# Designing a nanobody against a DUF1327 protein

The target is a DUF1327 domain-containing protein from Hyphomicrobiales.

Target sequence: MSEIKLTKVEMRPGGQLLYYVRVNTAAGKVELPIAIMEQGSDASNETKVLQSSLAIAEELEGSIRFHLEAKP

Starting nanobody, numbered sequentially along the chain: QVQLQESGGGLVQAGGSLRLSCAASRSTTIILSANWYRQPPGMQRELVATIDHRGRTNYADSVKGRFTISRDRARNTVYLQMNSLKPEDTGVYYCNAEIYDWATFLVPDYWGQGTQVTVSS

Predicted complex (target, then binder):
Amino acid sequence: MSEIKLTKVEMRPGGQLLYYVRVNTAAGKVELPIAIMEQGSDASNETKVLQSSLAIAEELEGSIRFHLEAKP
Amino acid sequence: QVQLQESGGGLVQAGGSLRLSCAASRSTTIILSANWYRQPPGMQRELVATIDHRGRTNYADSVKGRFTISRDRARNTVYLQMNSLKPEDTGVYYCNAEIYDWATFLVPDYWGQGTQVTVSS
Repeated sequence: MSEIKLTKVEMRPGGQLLYYVRVNTAAGKVELPIAIMEQGSDASNETKVLQSSLAIAEELEGSIRFHLEAKP
Repeated sequence: QVQLQESGGGLVQAGGSLRLSCAASRSTTIILSANWYRQPPGMQRELVATIDHRGRTNYADSVKGRFTISRDRARNTVYLQMNSLKPEDTGVYYCNAEIYDWATFLVPDYWGQGTQVTVSS
């Protein structure tokens, strides 16, 4: 069973917030660093982090599929 | 300035075609999703087309069947193919994209400066 943990690890100038998205899987841990602009609340910040993480995960899937299909 | 650059605009007769391009210039960036907007003369900017990382697309009703948004992953470039152009399609077209920057981990939302499309009768 996979678990997802969001940790705000840094507040950068200009309202940037760095989060680590950590996913524990049966095969090991996956960690994705995501910096977002402040959204106005902790709940909205975490929603933005998850949305961005999903977009990156879906892009990773798409890139892998593209590579597998781009055979000579 | 913005990290996105539009190209491909110009003057075309009604019924003609144009292909707009939007390219991210930095090698540390990955386009996650992209949109094309347009601003007709004297009107507010409006969404024309969207594409997500999986290639799922959505279009404004006024352009469905005539416009196609696409992405070239190898070139890190997004296109808008505009066919069967009408004078009503005249306006400044803007590229907007959400990008993941591997150098900073930032997920910024960038806008291009716009490219003029003019469709004559």

All structures here are computed, and so is every verdict on whether a mutation strengthens, weakens or maintains binding; nothing is measured.

## The CDR1 and CDR3 loops

The first design changes the nanobody's I to K at position 30 in CDR1, along with Y to W at position 100, F to L at position 105 and L to W at position 106 in CDR3. Predicted affinity falls. Neither this design nor the starting nanobody settles into a reliable pose, so contacts cannot explain the loss. The starting sequence remains the current lead.

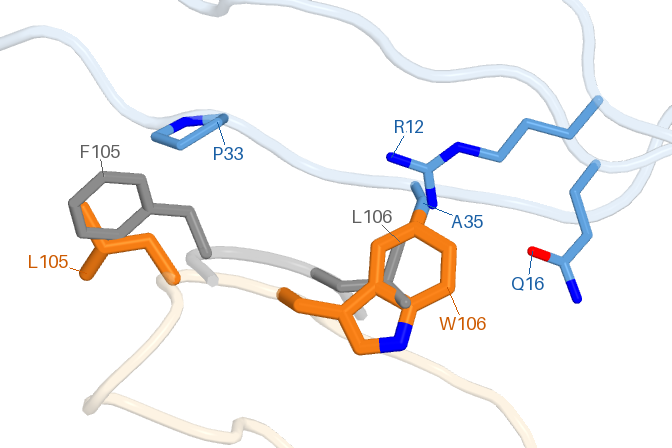
F to L at position 105 and L to W at position 106 near target R12, Q16, P33 and A35, with the old binder laid onto the new pose, old side chains gray, new ones orange and target residues blue. The close-ups each come from a single predicted structure, whose polar contacts are dashed; the text counts only contacts that most of the models share.

Another design combines I to V at position 30, L to R at position 32, Y to N at position 100 and F to Y at position 105. The set is predicted to be harmful. It makes both loops more polar, but the placement is still uncertain and no single mutation can be blamed.

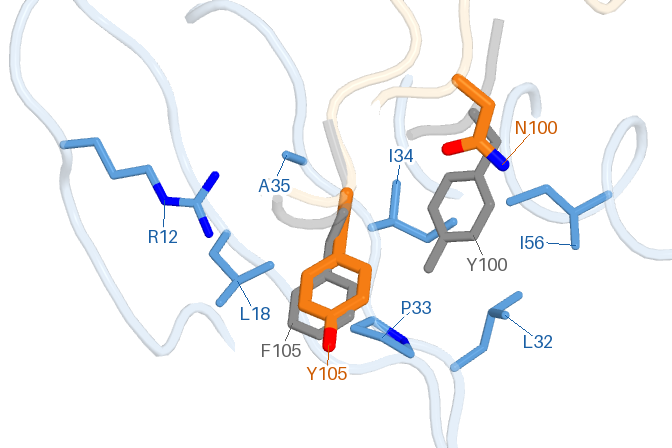
F to Y at position 105 and Y to N at position 100, with target R12, L18, P33, I34 and I56.

With only L to T at position 106, predicted affinity holds about level. A smaller, more polar side chain neither costs much nor establishes a pose, and the lead keeps its leucine.

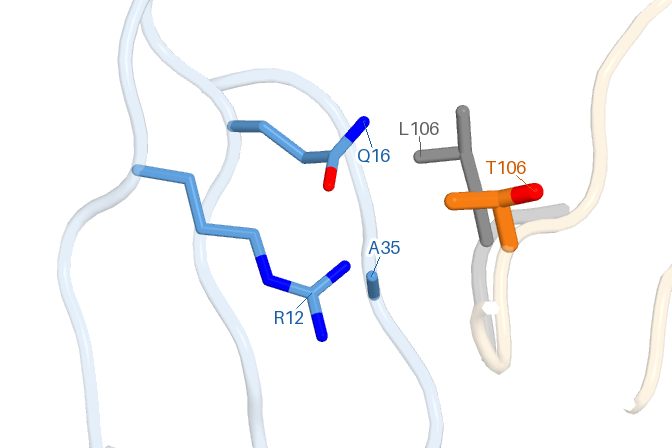
L to T at position 106, with target R12, Q16 and A35.

Y to W at position 100, on its own, is predicted to be harmless. The larger ring system brings no clear gain or dependable contacts, so it is not carried forward.

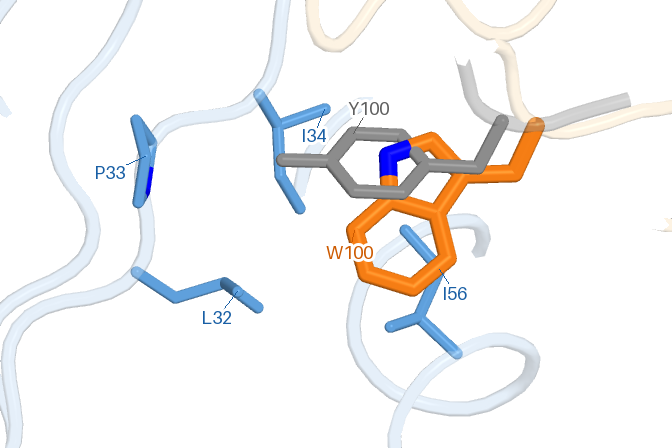
Y to W at position 100, with target L32, P33, I34 and I56.

Next come I to V at position 30, T to S at position 104, F to M at position 105 and L to T at position 106. Predicted affinity drops, and the pose stays unresolved. Since T106 was neutral alone, the cost probably involves the other mutations, which trim two side chains and remove an aromatic ring.

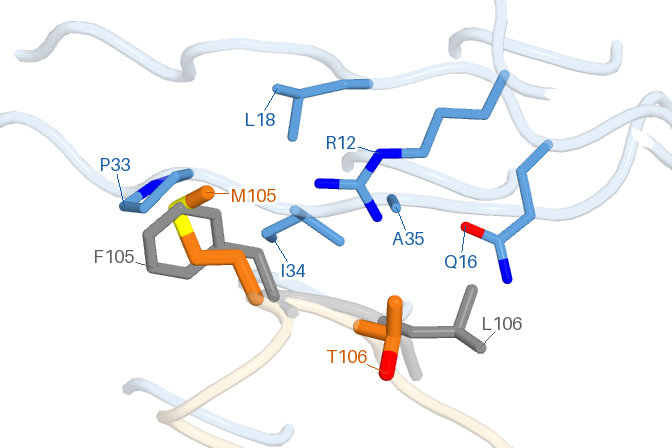
F to M at position 105 and L to T at position 106, with target Q16, L18, P33, I34 and A35.

## CDR2 and the middle of CDR3

R to P at position 54, in CDR2, is predicted to be harmful. Proline removes a positive charge and restricts the backbone. Either could matter, but there is no trustworthy pose to tell them apart.

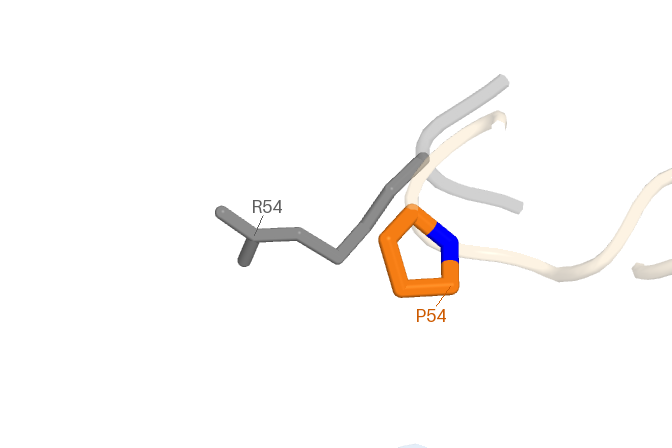
R to P at position 54, with the old binder laid onto the new pose and no target residue near enough to draw.

Changing F to R at position 105 lowers predicted affinity. Contacts are again uncertain, though the result suggests that this CDR3 position suits a hydrophobic ring better than a long, charged chain.

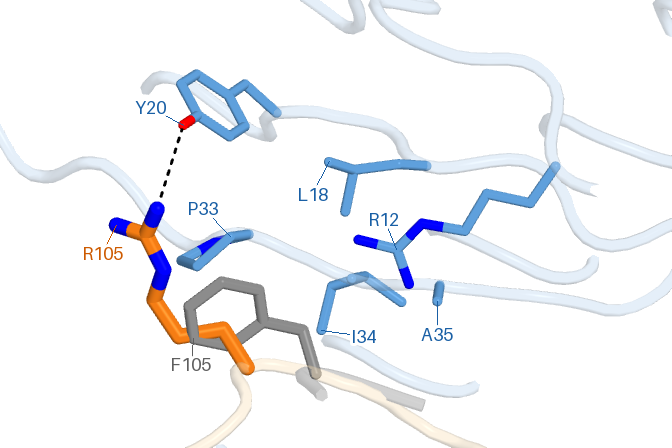
F to R at position 105, with target R12, L18, Y20, P33, I34 and A35.

The following design carries L to V at position 32, R to M at position 54, F to Q at position 105 and L to F at position 106. Predicted affinity falls. No convincing pose emerges to separate the effects, and the starting sequence is still the current lead.

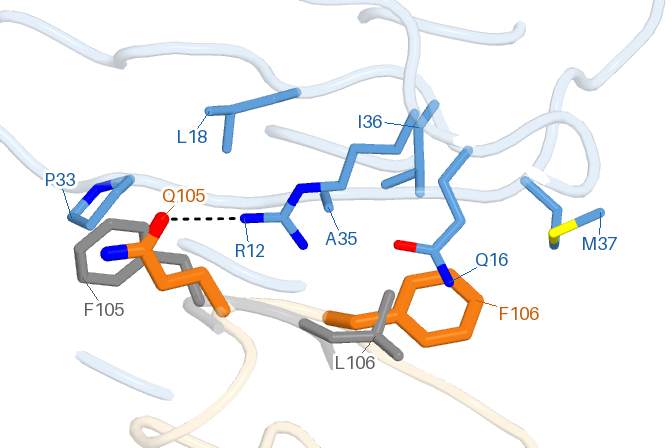
F to Q at position 105 and L to F at position 106, with target Q16, L18, A35, I36 and M37.

When L to F at position 106 is made alone, predicted affinity rises. The nanobody now adopts a defined pose, with F106 lying against the target's Q16, A35, I36 and M37. These strand residues form a largely nonpolar patch, which a broad, flat ring plausibly covers better than leucine or threonine.

This design becomes the current lead. It also shows how a mutation can be masked by its companions, since the previous design had the same phenylalanine.

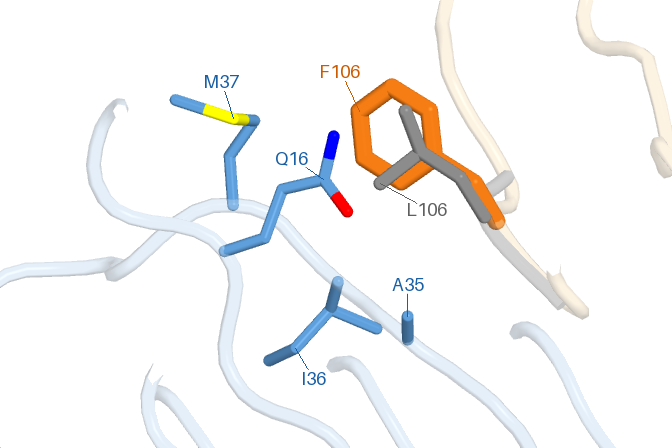
L to F at position 106, with target Q16, A35, I36 and M37.

## Position 53 and the rest of CDR3

H to E at position 53, in CDR2, makes predicted affinity fall sharply. In the current lead, H53 rests against A55 and E58 of a target helix and forms a hydrogen bond with E58. With glutamate there, the pose is no longer reliable. Losing that bond and bringing two negative charges together is a likely cause in this sequence, and the mutation is set aside.

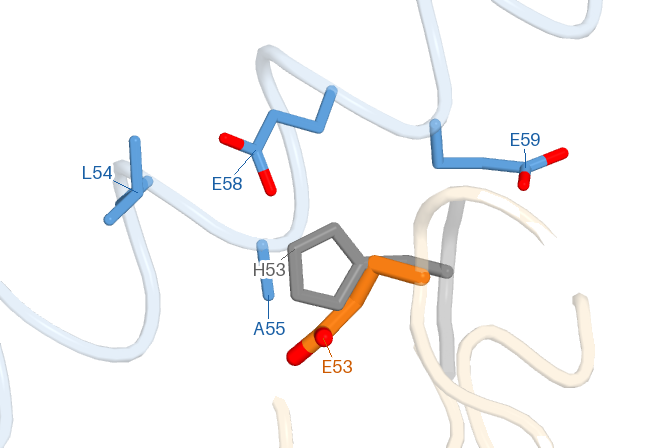
H to E at position 53, with the variant laid onto the earlier pose beside target L54, A55, E58 and E59.

P to Q at position 108, in CDR3, is predicted to be very helpful. The proline made no consistent contact, and the glutamine only grazes the target's M37, too little to explain so large a gain. Removing proline may free the backbone and let the neighboring residues lie better along the target's strand. Q108 joins F106 in the current lead.

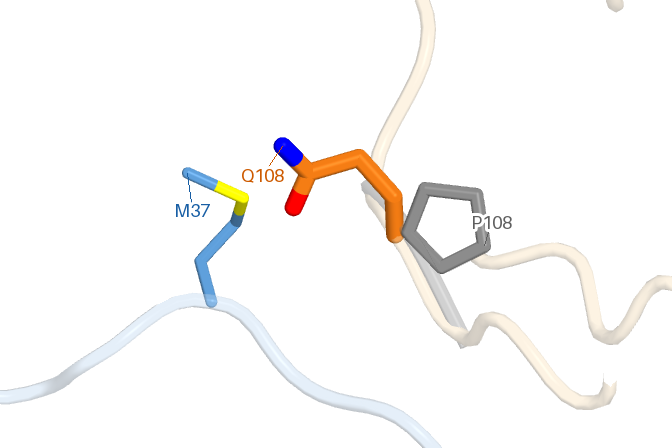
P to Q at position 108, with target M37.

The next design brings back H to E at position 53, together with I to L at position 99, W to F at position 102 and A to D at position 103. Predicted affinity rises, and the current lead takes on all four mutations.

The contacts do not explain the gain. None of the three CDR3 positions touches the target steadily, before or after. E53 sits against the target's A55, E58 and E59, but it lacks the histidine's hydrogen bond and puts a like charge near E58. The nanobody's I30 also loses its packing against target E59.

The CDR3 mutations may act through loop shape, but no one mutation can take the credit. E53 is evidently tolerated alongside them and Q108, which does not show that it helps.

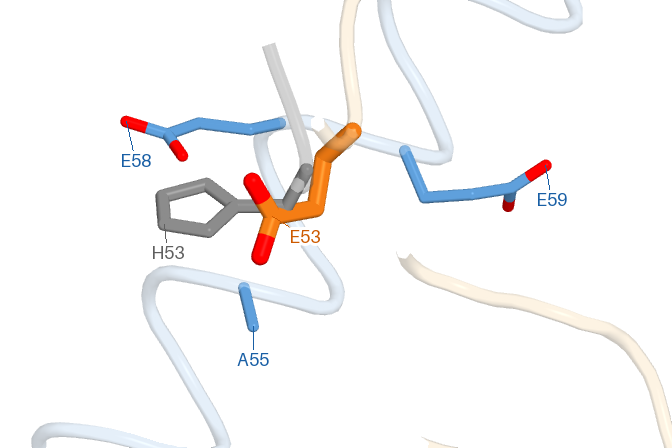
H to E at position 53, with target A55, E58 and E59.

## Position 32 and the target helix

L to M at position 32, in CDR1, leaves predicted affinity essentially unchanged. The nanobody's leucine lies against the target's I56 and E59, and methionine keeps both contacts while also reaching A55. A flexible hydrophobic chain seems able to do the same job, and the current lead retains leucine.

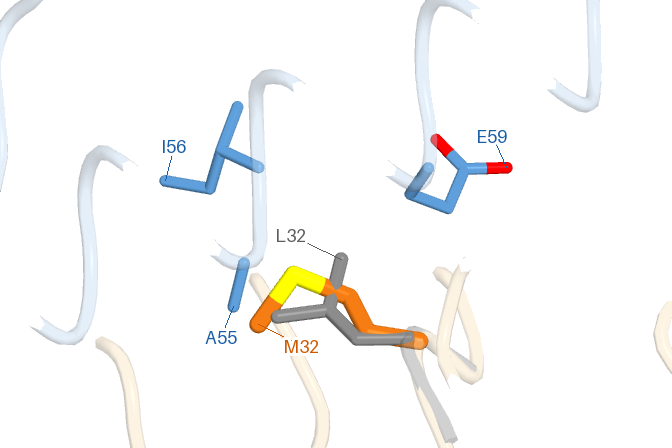
L to M at position 32, with target A55, I56 and E59.

With L to I at position 32, predicted affinity falls steeply. The side chain leaves the target's I56 and E59 for S52 and A55, and the pose shifts. The nanobody's I30 takes over the vacated contacts, while its E53 moves from target A55 and E58 toward Q51.

Isoleucine has the same atoms as leucine but branches right next to the backbone, which neither leucine nor methionine does. That shape probably fits poorly against the helix, so being hydrophobic is not enough.

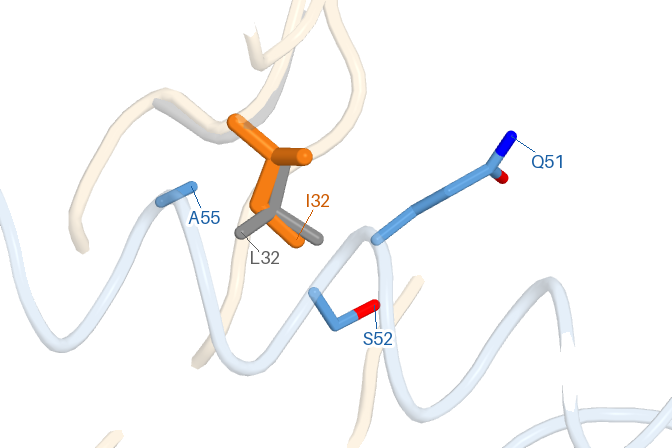
L to I at position 32, with the old binder laid onto the new pose beside target Q51, S52 and A55.

## Across the strand and helix contacts

F to G at position 106 is predicted to be very harmful. Where the ring covered the target's Q16, A35, I36 and M37, glycine only brushes R12, Q16 and A35.

The pose shifts at the helix too. The nanobody's L32 trades target E59 for S52, its I30 moves onto I56 and E59, and its E53 leaves E58. The ring thus appears to help position the whole nanobody, although glycine's flexibility could add to the loss.

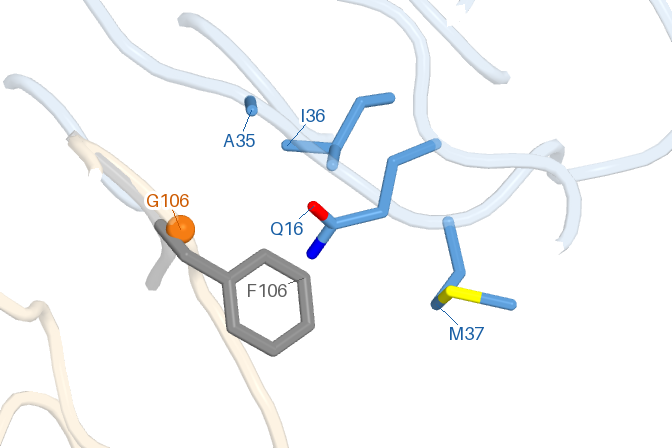
F to G at position 106, with target Q16, A35, I36 and M37.

Changing I to E at position 30 brings a large fall in predicted affinity. The isoleucine has only a glancing contact with the target's E59, yet replacing it leaves no dependable pose. Repulsion between the new glutamate and E59 is a plausible cause, especially with the nanobody's E53 already facing this acidic stretch.

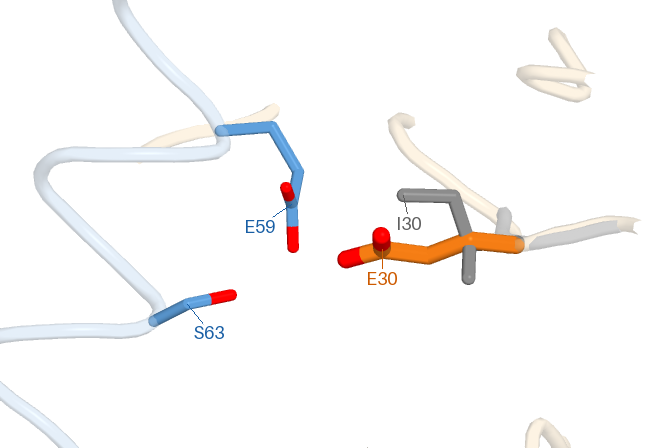
I to E at position 30, with the variant laid onto the earlier pose beside target E59 and S63.

Another design combines I to N at position 30, L to W at position 32, E to M at position 53 and F to Q at position 106. Predicted affinity plunges, and the pose becomes uncertain. The mutations alter the helix contacts of L32 and E53 while removing the ring from the strand patch. Positions 30, 32 and 106 have each proved sensitive alone, but their shares of this loss cannot be separated.

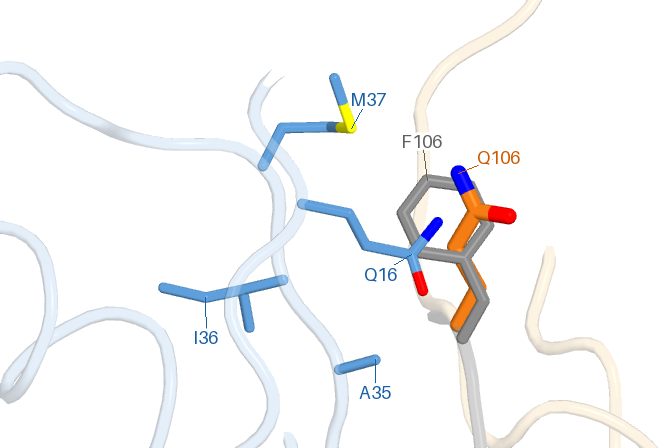
F to Q at position 106, with target Q16, A35, I36 and M37.

## The whole interface

The best design carries E53, L99, F102, D103, F106 and Q108. Its predicted affinity is far above that of the starting nanobody, and its modelled interface is moderately confident.

Final sequence: QVQLQESGGGLVQAGGSLRLSCAASRSTTIILSANWYRQPPGMQRELVATIDERGRTNYADSVKGRFTISRDRARNTVYLQMNSLKPEDTGVYYCNAELYDFDTFFVQDYWGQGTQVTVSS

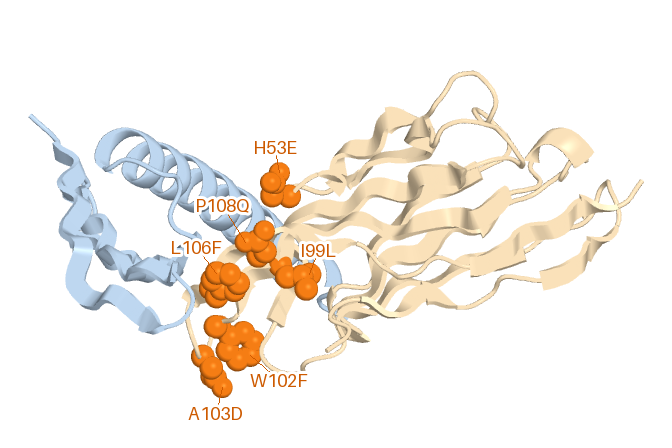
The final complex, with the target pale blue, the binder pale orange and side chains that differ from the start as orange spheres.

On the target's strands, the predictions favor a CDR3 that combines backbone pairing with aromatic packing. The nanobody's F105 and V107 form backbone hydrogen bonds with target A35, and the backbone of T104 bonds to R12. F105 covers target L18, P33 and I34, while F106 covers Q16, A35, I36 and M37. The nanobody's Y100 bridges strand and helix, hydrogen bonding to the backbone of P33 and leaning on I56. Glutamine is strongly preferred to proline at position 108, probably for reasons of loop shape.

On the helix, the predictions favor leucine or methionine at nanobody position 32, against target I56 and E59. Positive charges complement the acidic surface: the nanobody's R54 forms a salt bridge with E61, and framework R73, which was never varied, forms one with E59 and hydrogen bonds to S63.

The predictions argue against isoleucine at position 32, proline at 54, arginine at 105, glycine at 106 and an acid at 30. Glutamate at position 53 calls for caution, since it is predicted to be very harmful in one sequence yet is tolerated with a modified CDR3.